# Binder design against a DUF7673 domain-containing protein

The target is a DUF7673 domain-containing protein from Thioalkalivibrio.

Target sequence: MPRIATVDADQALDRLLDVALNHSGQARSVRRVLLACYNAPEWPLDLSDLRGLDPDLQASALTAIGLFMEGSDLYKHRPEAPWQAIWDLACQETEDGDRTR

Starting binder: SPGSGKYEVAYLGFKMDGKEYVLIVALSLNSKRAWAINFQPTNDKKFLMKEIPVNENGEVIVDEKLLKELVKELEKILQ

Every structure and every effect on binding described here is a computational prediction, not a measurement.

1. The first design combines S4F and Y7M and is predicted to bind far worse than the starting binder, which remains the incumbent. The binder's Ser4, in a loop, only grazes the target. Its Tyr7, in strand 1, pairs with the backbone of target Val7, lies against Ala9, Thr63, Gly66 and Leu67, and hydrogen-bonds to Glu70. Losing that ring is the likelier cause, but the variant has no reliable modelled placement to inspect.

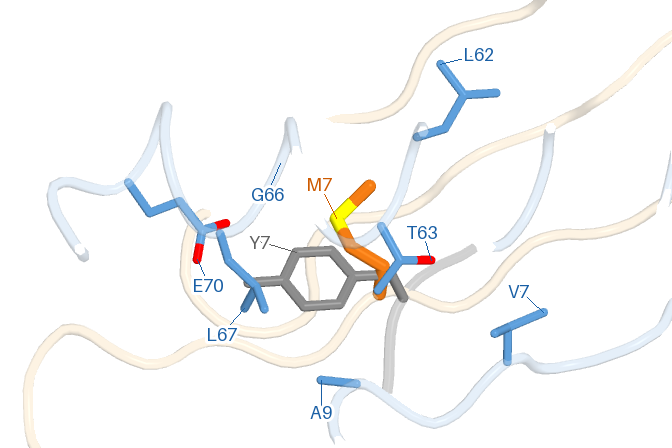
Y7M beside target Val7, Thr63, Gly66, Leu67 and Glu70, with the old side chain in gray, the new one in orange and target residues in blue. The close-ups each come from a single predicted structure, whose polar contacts are dashed; the text follows the consensus of the predictions, so the two can differ.

2. With P2Y and I37M, predicted affinity falls sharply. In the incumbent, loop residue Pro2 skims target Glu70 and Ser72, while Ile37 in strand 3 rests on target Leu47. The new design finds no convincing way to dock, so its contacts cannot tell us whether the bulky tyrosine or the more flexible methionine is responsible.

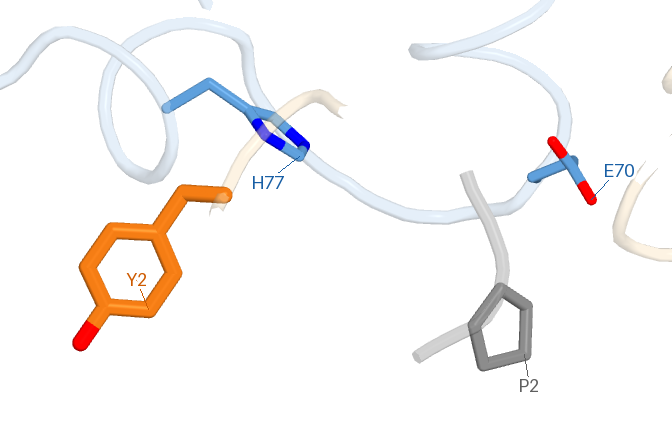
P2Y near target Glu70 and His77, with the variant laid onto the earlier design's pose.

3. D44P, a single loop replacement, scores far above the incumbent and is carried forward. The binder's Asp44 touched target Leu47 and formed a salt bridge with Arg51. Proline gives up that bridge but makes a backbone hydrogen bond with target Leu47 and fits against Leu47 and Ser48. Its restricted backbone may hold the loop in a shape that suits this surface. Elsewhere, binder Glu8 now reaches target Ile4, binder Tyr11 meets target Leu50, and binder Trp35 hydrogen-bonds to the backbone of target Met69.

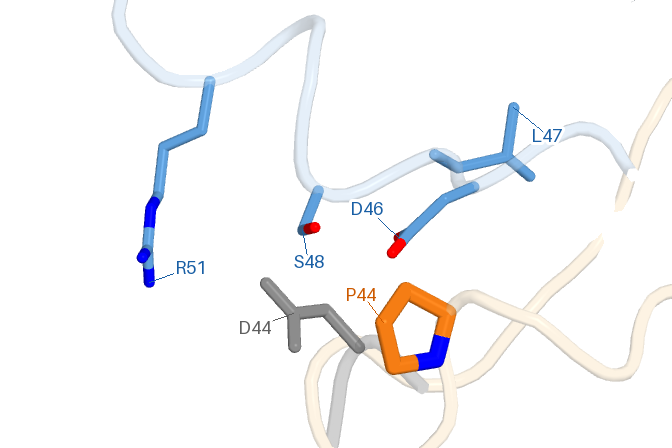
D44P with target Asp46, Leu47, Ser48 and Arg51.

4. Adding P2S and Y7K brings a large decrease in predicted affinity, and no trustworthy complex emerges. The binder's Pro2 had only a glancing contact with target His77, so suspicion falls on position 7. Lysine could in principle pair with target Glu70, but it offers no flat ring to cover Ala9, Thr63 and Leu67, and its charge would be costly to bury there.

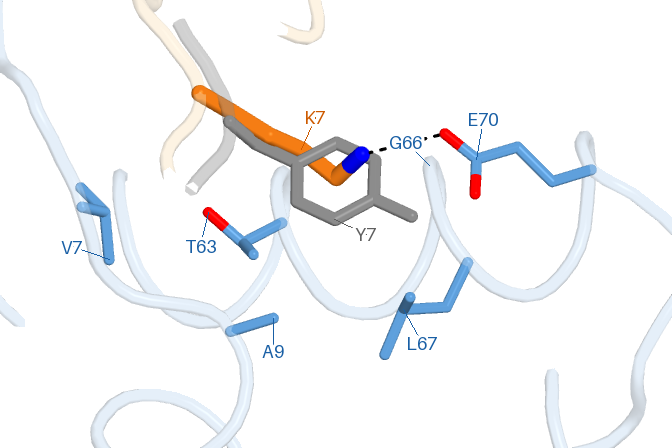
Y7K amid target Ala9, Thr63, Leu67 and Glu70.

5. The design carrying G3S, G5Y, L12M and F39Y scores far below the incumbent. Binder Ser3 loses the glycine's light contacts, and Met12 in strand 1 lies on target Met1 instead of Pro2. Binder Tyr5 keeps the backbone bond to target Ala9, and Tyr39 in strand 3 stays on target Leu47. The binder's Lys6, Glu8 and Tyr11 all lose packing, which suggests that strand 1 sits less snugly, perhaps because the preceding loop needs its flexible glycines.

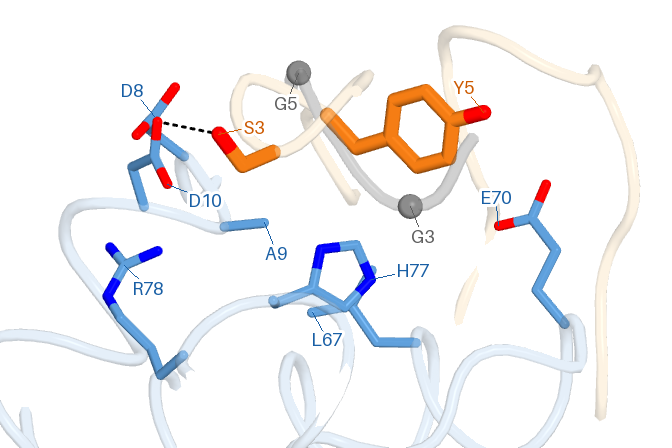
G5Y and G3S near target Asp8, Ala9, Asp10, Leu67 and His77.

6. Y11E alone is predicted to bind worse. Binder Glu11 preserves the backbone pairing with target Arg3 and adds a hydrogen bond to Gln58, but gives up the tyrosine's packing against Leu50 and Leu62. Binder Ala10 gains contact with target Ile4, while binder Trp35 loses its bond to target Met69. In this setting, the new polar contact seems not to repay the lost hydrophobic cover.

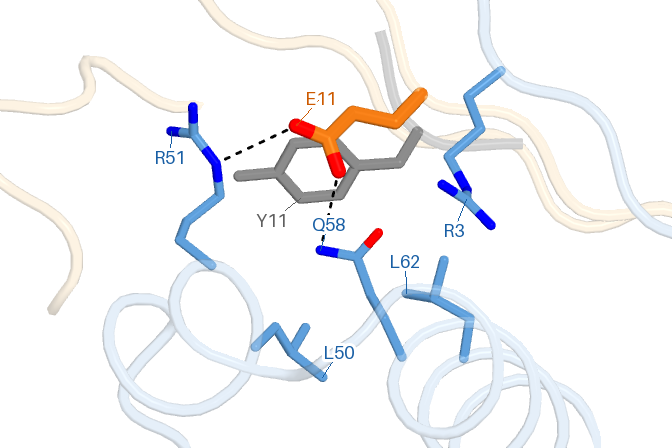
Y11E with target Arg3, Leu50, Gln58 and Leu62.

7. Predicted affinity decreases steeply with Y11F and P44A. Binder Phe11 retains target Arg3 and Leu62 but leaves Leu50, and binder Glu8 slips off target Ile4. Binder Ala44 makes the same contacts as the proline. These modest changes hardly explain so large a drop. A looser loop is plausible, but its effect cannot be separated from that of the missing hydroxyl.

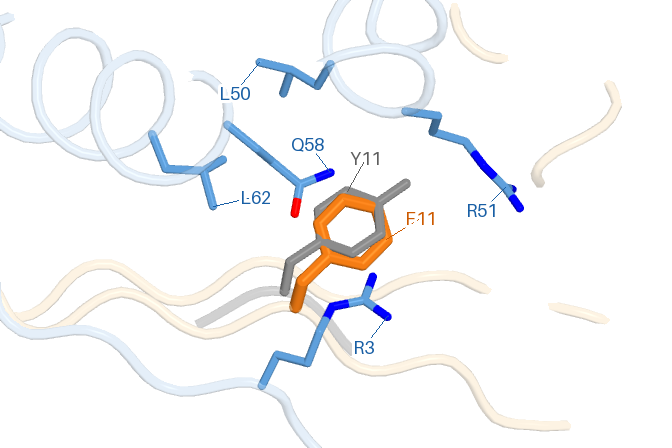
Y11F beside target Arg3, Leu50, Gln58 and Leu62.

8. V9L, I24Q, S28F and F39Y together give a design predicted to bind much worse. The incumbent's Val9 and Ile24 both lean on target Leu62, and enlarging one while making the other polar may spoil that fit. The binder adopts a different pose, with Leu9 against target His23 and Ser24, and Gln24 against target Asn22. Its Phe28 lies on target Leu89, Gln92, Glu93 and Asp96, and its Tyr39 trades target Leu47 for a site around Leu17 and Leu21. These new contacts apparently do not make up for those abandoned.

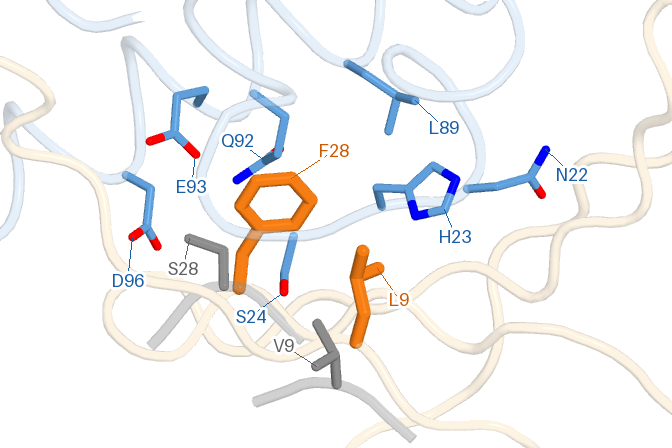
V9L and S28F near target His23, Ser24, Leu89 and Glu93, with the old binder laid onto the new pose.

9. A design with P2L, G3M, I24M and F47V scores far below the incumbent. Binder Leu2 remains peripheral, its Met3 reaches target Leu13 and His77, and its Met24 adds target Leu50 to Leu62. The smaller binder Val47 holds target Leu47 but no longer covers Leu45, and the binder's Trp35 and Ile37 each lose an interaction with target Met69. The losses may outweigh the gains, though no single replacement can be blamed.

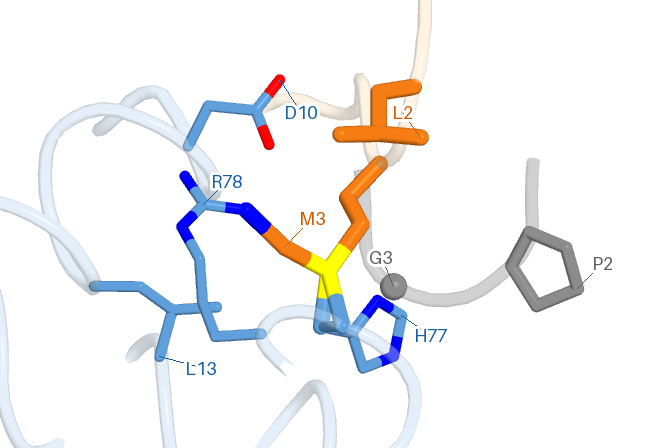
G3M and P2L near target Leu13, His77 and Arg78, with the old binder laid onto the new pose.

10. With S31N and P44W, predicted affinity falls a long way. The incumbent's Ser31 hydrogen-bonds from a loop to target Glu70, and its Pro44 fits against target Leu47 and Ser48. Tryptophan removes the proline's constraint and adds considerable bulk, which could disrupt that loop. This remains a guess, because the variant cannot be placed on the target with confidence.

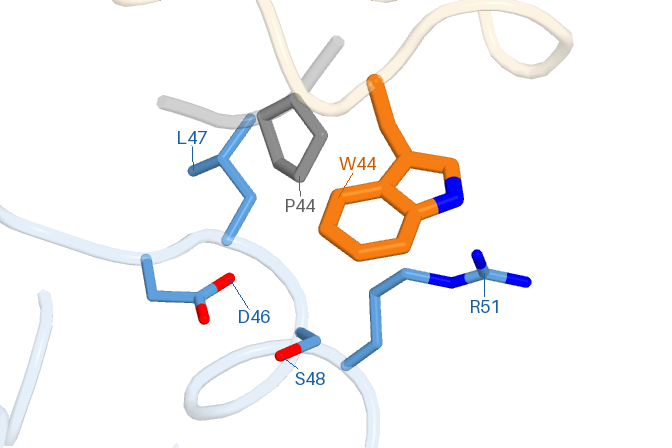
P44W with target Asp46, Leu47, Ser48 and Arg51.

11. E8I with A26L is predicted to bind better, and this design becomes the incumbent. Binder Ala26, in strand 2, scarcely reached target Gly66 and Met69, whereas leucine extends to the hydrophobic Leu62 and Ile65. Binder Ile8 only brushes target Ile4, where the glutamate had packed, so better filling at position 26 is the more likely explanation, though it is not tested alone. The binder also gains hydrogen bonds from Ser28 to target Glu70 and from Tyr11 to target Gln58, while losing the one from Trp35 to target Met69.

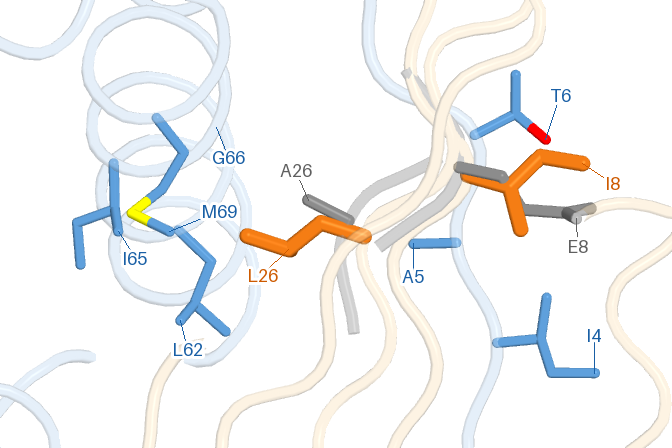
E8I and A26L with target Ile4, Thr6, Leu62 and Ile65.

12. Predicted affinity rises with Y7F, Y11E, L26I and F47Y, all of which are carried forward. Binder Phe7 keeps a ring on the same patch, now packing against target Glu70 instead of hydrogen-bonding to it. Binder Ile26 still meets target Leu62 and Ile65, and binder Tyr47 adds a hydrogen bond to the backbone of target Leu45 while keeping its packing. The binder's Val9, Ala10 and Ile37 also gain contacts. Its Glu11 retains only the backbone bond to target Arg3. Since Y11E alone was unfavorable in design 6, the other replacements may be compensating for it.

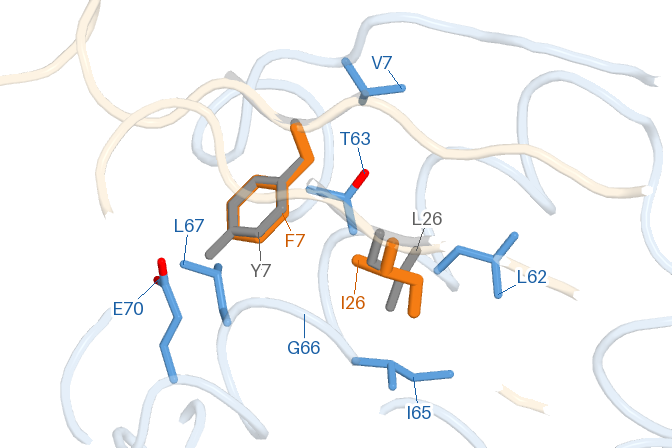
Y7F and L26I against target Leu62, Thr63, Ile65, Gly66, Leu67 and Glu70.

13. The combination F7Q, E11L, S31T and F39L scores below the incumbent. Binder Gln7 stays on target Thr63 and Gly66 but lets go of Ala9, Leu67 and Glu70. Binder Leu39 keeps target Leu47 and loses Arg51, which the phenylalanine also touched. The binder's Leu11 and Thr31 preserve their predecessors' hydrogen bonds, so reduced coverage where the aromatic rings were is the simplest reading.

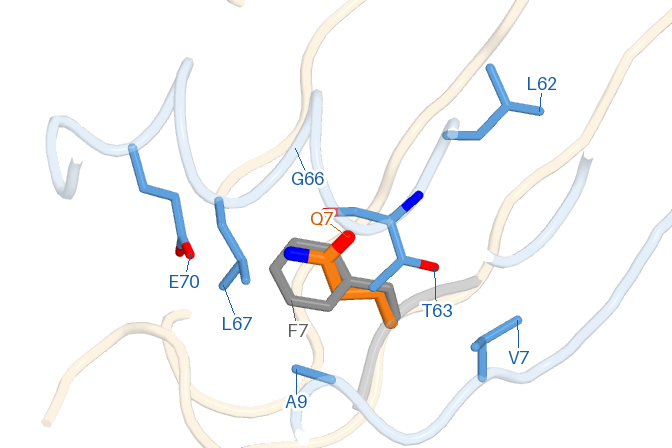
F7Q amid target Ala9, Thr63, Gly66, Leu67 and Glu70.

14. I8H leaves predicted affinity essentially unchanged, and the incumbent stays. The binder's histidine lies against target Thr6 and hydrogen-bonds to it, where isoleucine made only passing contact with that strand. A polar group must shed water to form such a bond, which may cancel the benefit.

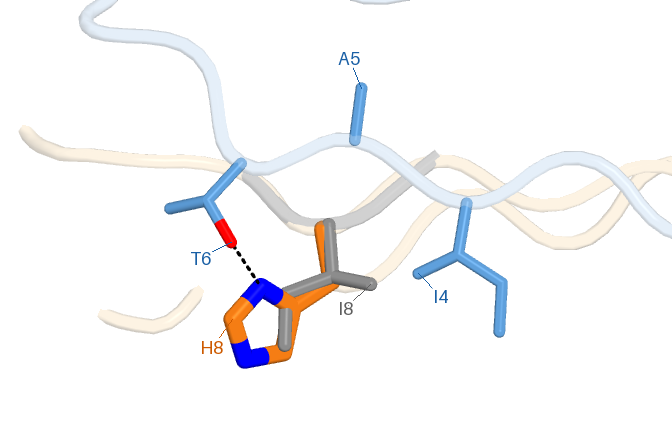
I8H beside target Ile4, Ala5 and Thr6.

15. F39E scores about level with the incumbent and is not kept. Binder Phe39 lay against target Leu47 and Arg51. Glutamate still touches the leucine and forms a salt bridge with the arginine. Charge pairing appears to be a fair exchange for aromatic packing at this partly hydrophobic, partly basic spot.

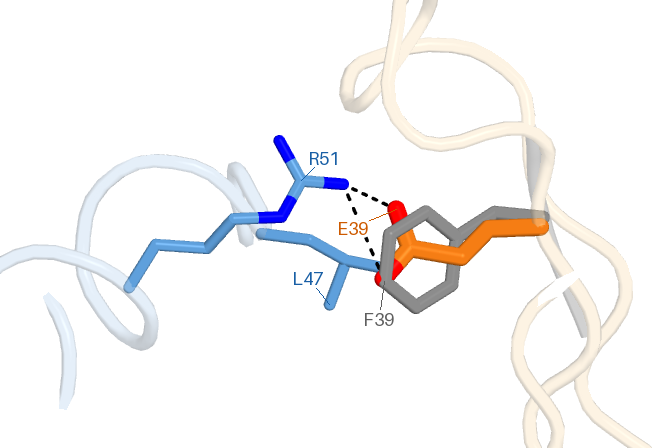
F39E with target Leu47 and Arg51.

16. With I8L, A10R, W35K and F39L, the design is predicted to bind far worse. The binder's Leu8 and Arg10 both contact target Ile4. In strand 3, its Trp35 had covered target Met69 and Glu70, whereas lysine engages only Met69, through packing and a hydrogen bond to its backbone. Binder Leu39 again loses target Arg51, and binder Ile37 comes off target Leu47. Thinner packing along strand 3 probably contributes, although no replacement is isolated.

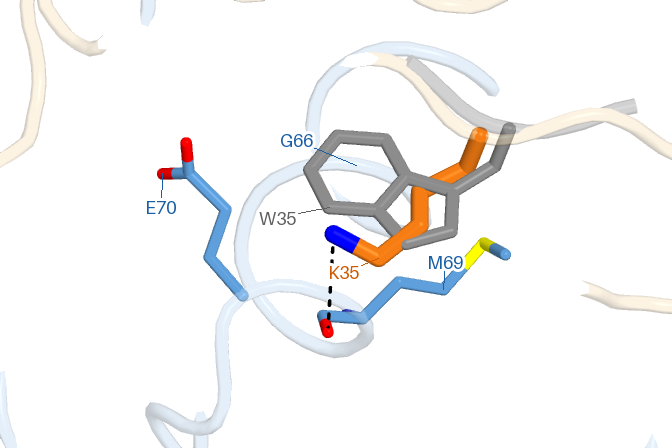
W35K near target Gly66, Met69 and Glu70.

17. R33H and K45R make no appreciable difference to predicted affinity, so the incumbent is retained. Binder Arg33 was only at the fringe of target Met69 and Glu70, and histidine makes no lasting contact. Binder Arg45 reproduces the lysine's packing and salt bridge with target Asp46, suggesting that either positive side chain serves in this loop.

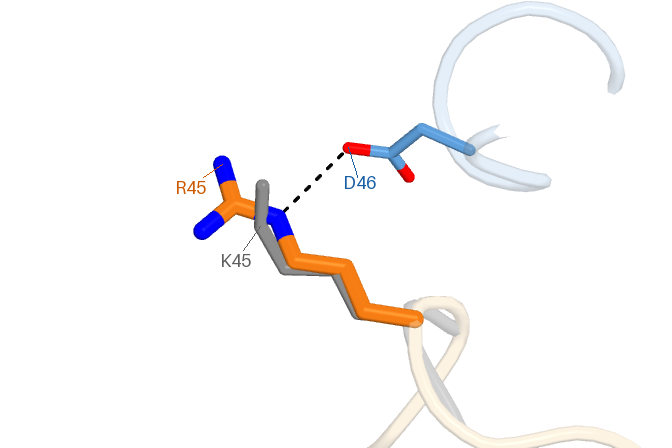
K45R beside target Asp46.

18. Predicted affinity decreases greatly with F7M, I24M, S31D and F39I. Binder Met7 loses the ring's contacts with target Ala9 and Glu70, and binder Ile39 hardly reaches target Leu47 or Arg51, though binder Met24 stays on target Leu62. The binder's Asp31 puts a negative charge beside target Glu70, where serine had offered a hydrogen bond. Repulsion and lost packing could both contribute, and new contacts from binder Ser4 to target Ala9 and Asp10 do not rescue the design.

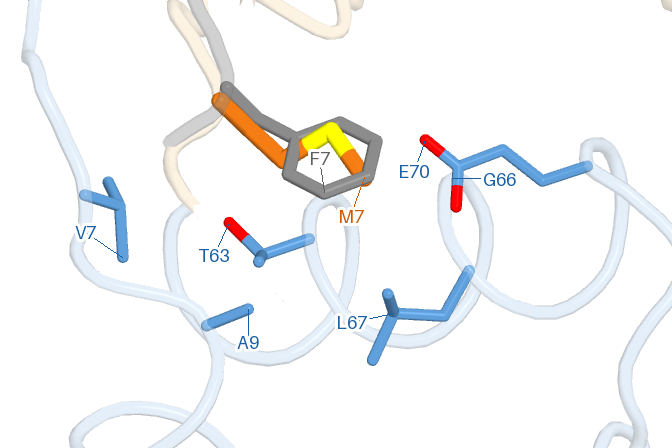
F7M amid target Ala9, Thr63, Gly66, Leu67 and Glu70.

The best design overall is design 12, which has a confidently modelled interface and is predicted to bind far better than the start. It differs from the starting binder by Y7F, E8I, Y11E, A26I, D44P and F47Y.

Final binder: SPGSGKFIVAELGFKMDGKEYVLIVILSLNSKRAWAINFQPTNPKKYLMKEIPVNENGEVIVDEKLLKELVKELEKILQ

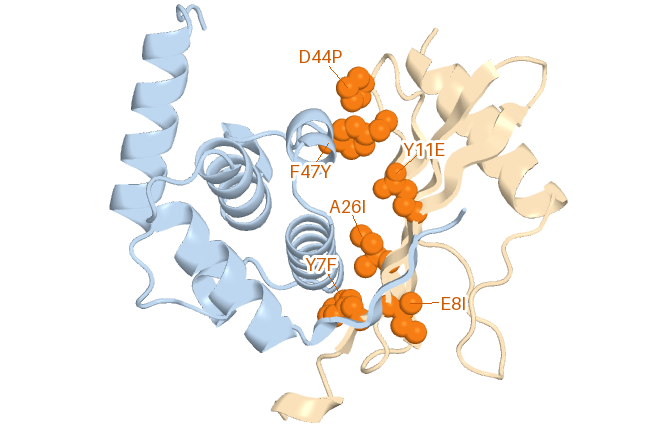
The whole final complex, with the target in pale blue, the binder in pale orange and side chains that differ from the start as orange spheres.

The predictions favor a binder whose positions 5, 7, 9 and 11 pair through the backbone with target Ala9, Val7, Ala5 and Arg3. They favor an aromatic ring at binder position 7, over target Thr63, Gly66 and Leu67. Every design without one fared worse, although each carried other replacements too. Aliphatic side chains at binder positions 9, 24 and 26 gather around target Leu62, with leucine or isoleucine at 26 also reaching target Ile65. The binder's Trp35 and Met49 cover target Met69, and its small hydrogen-bond donors at 28 and 31 suit target Glu70.

Around target Leu47, the clearest predicted gain comes from proline at binder position 44. It is accompanied by a positive side chain at binder 45 for target Asp46, an aromatic at binder 47 for target Leu45, and isoleucine at binder 37. Binder position 39 accepts phenylalanine or glutamate, each able to engage both target Leu47 and Arg51, and binder position 8 accepts isoleucine or histidine. Mostly on the evidence of combined replacements, the predictions argue against removing the binder's rings at 7, 35 or 47, replacing its Pro44 or its glycines at 3 and 5, making its position 24 polar, or placing a negative charge next to target Glu70.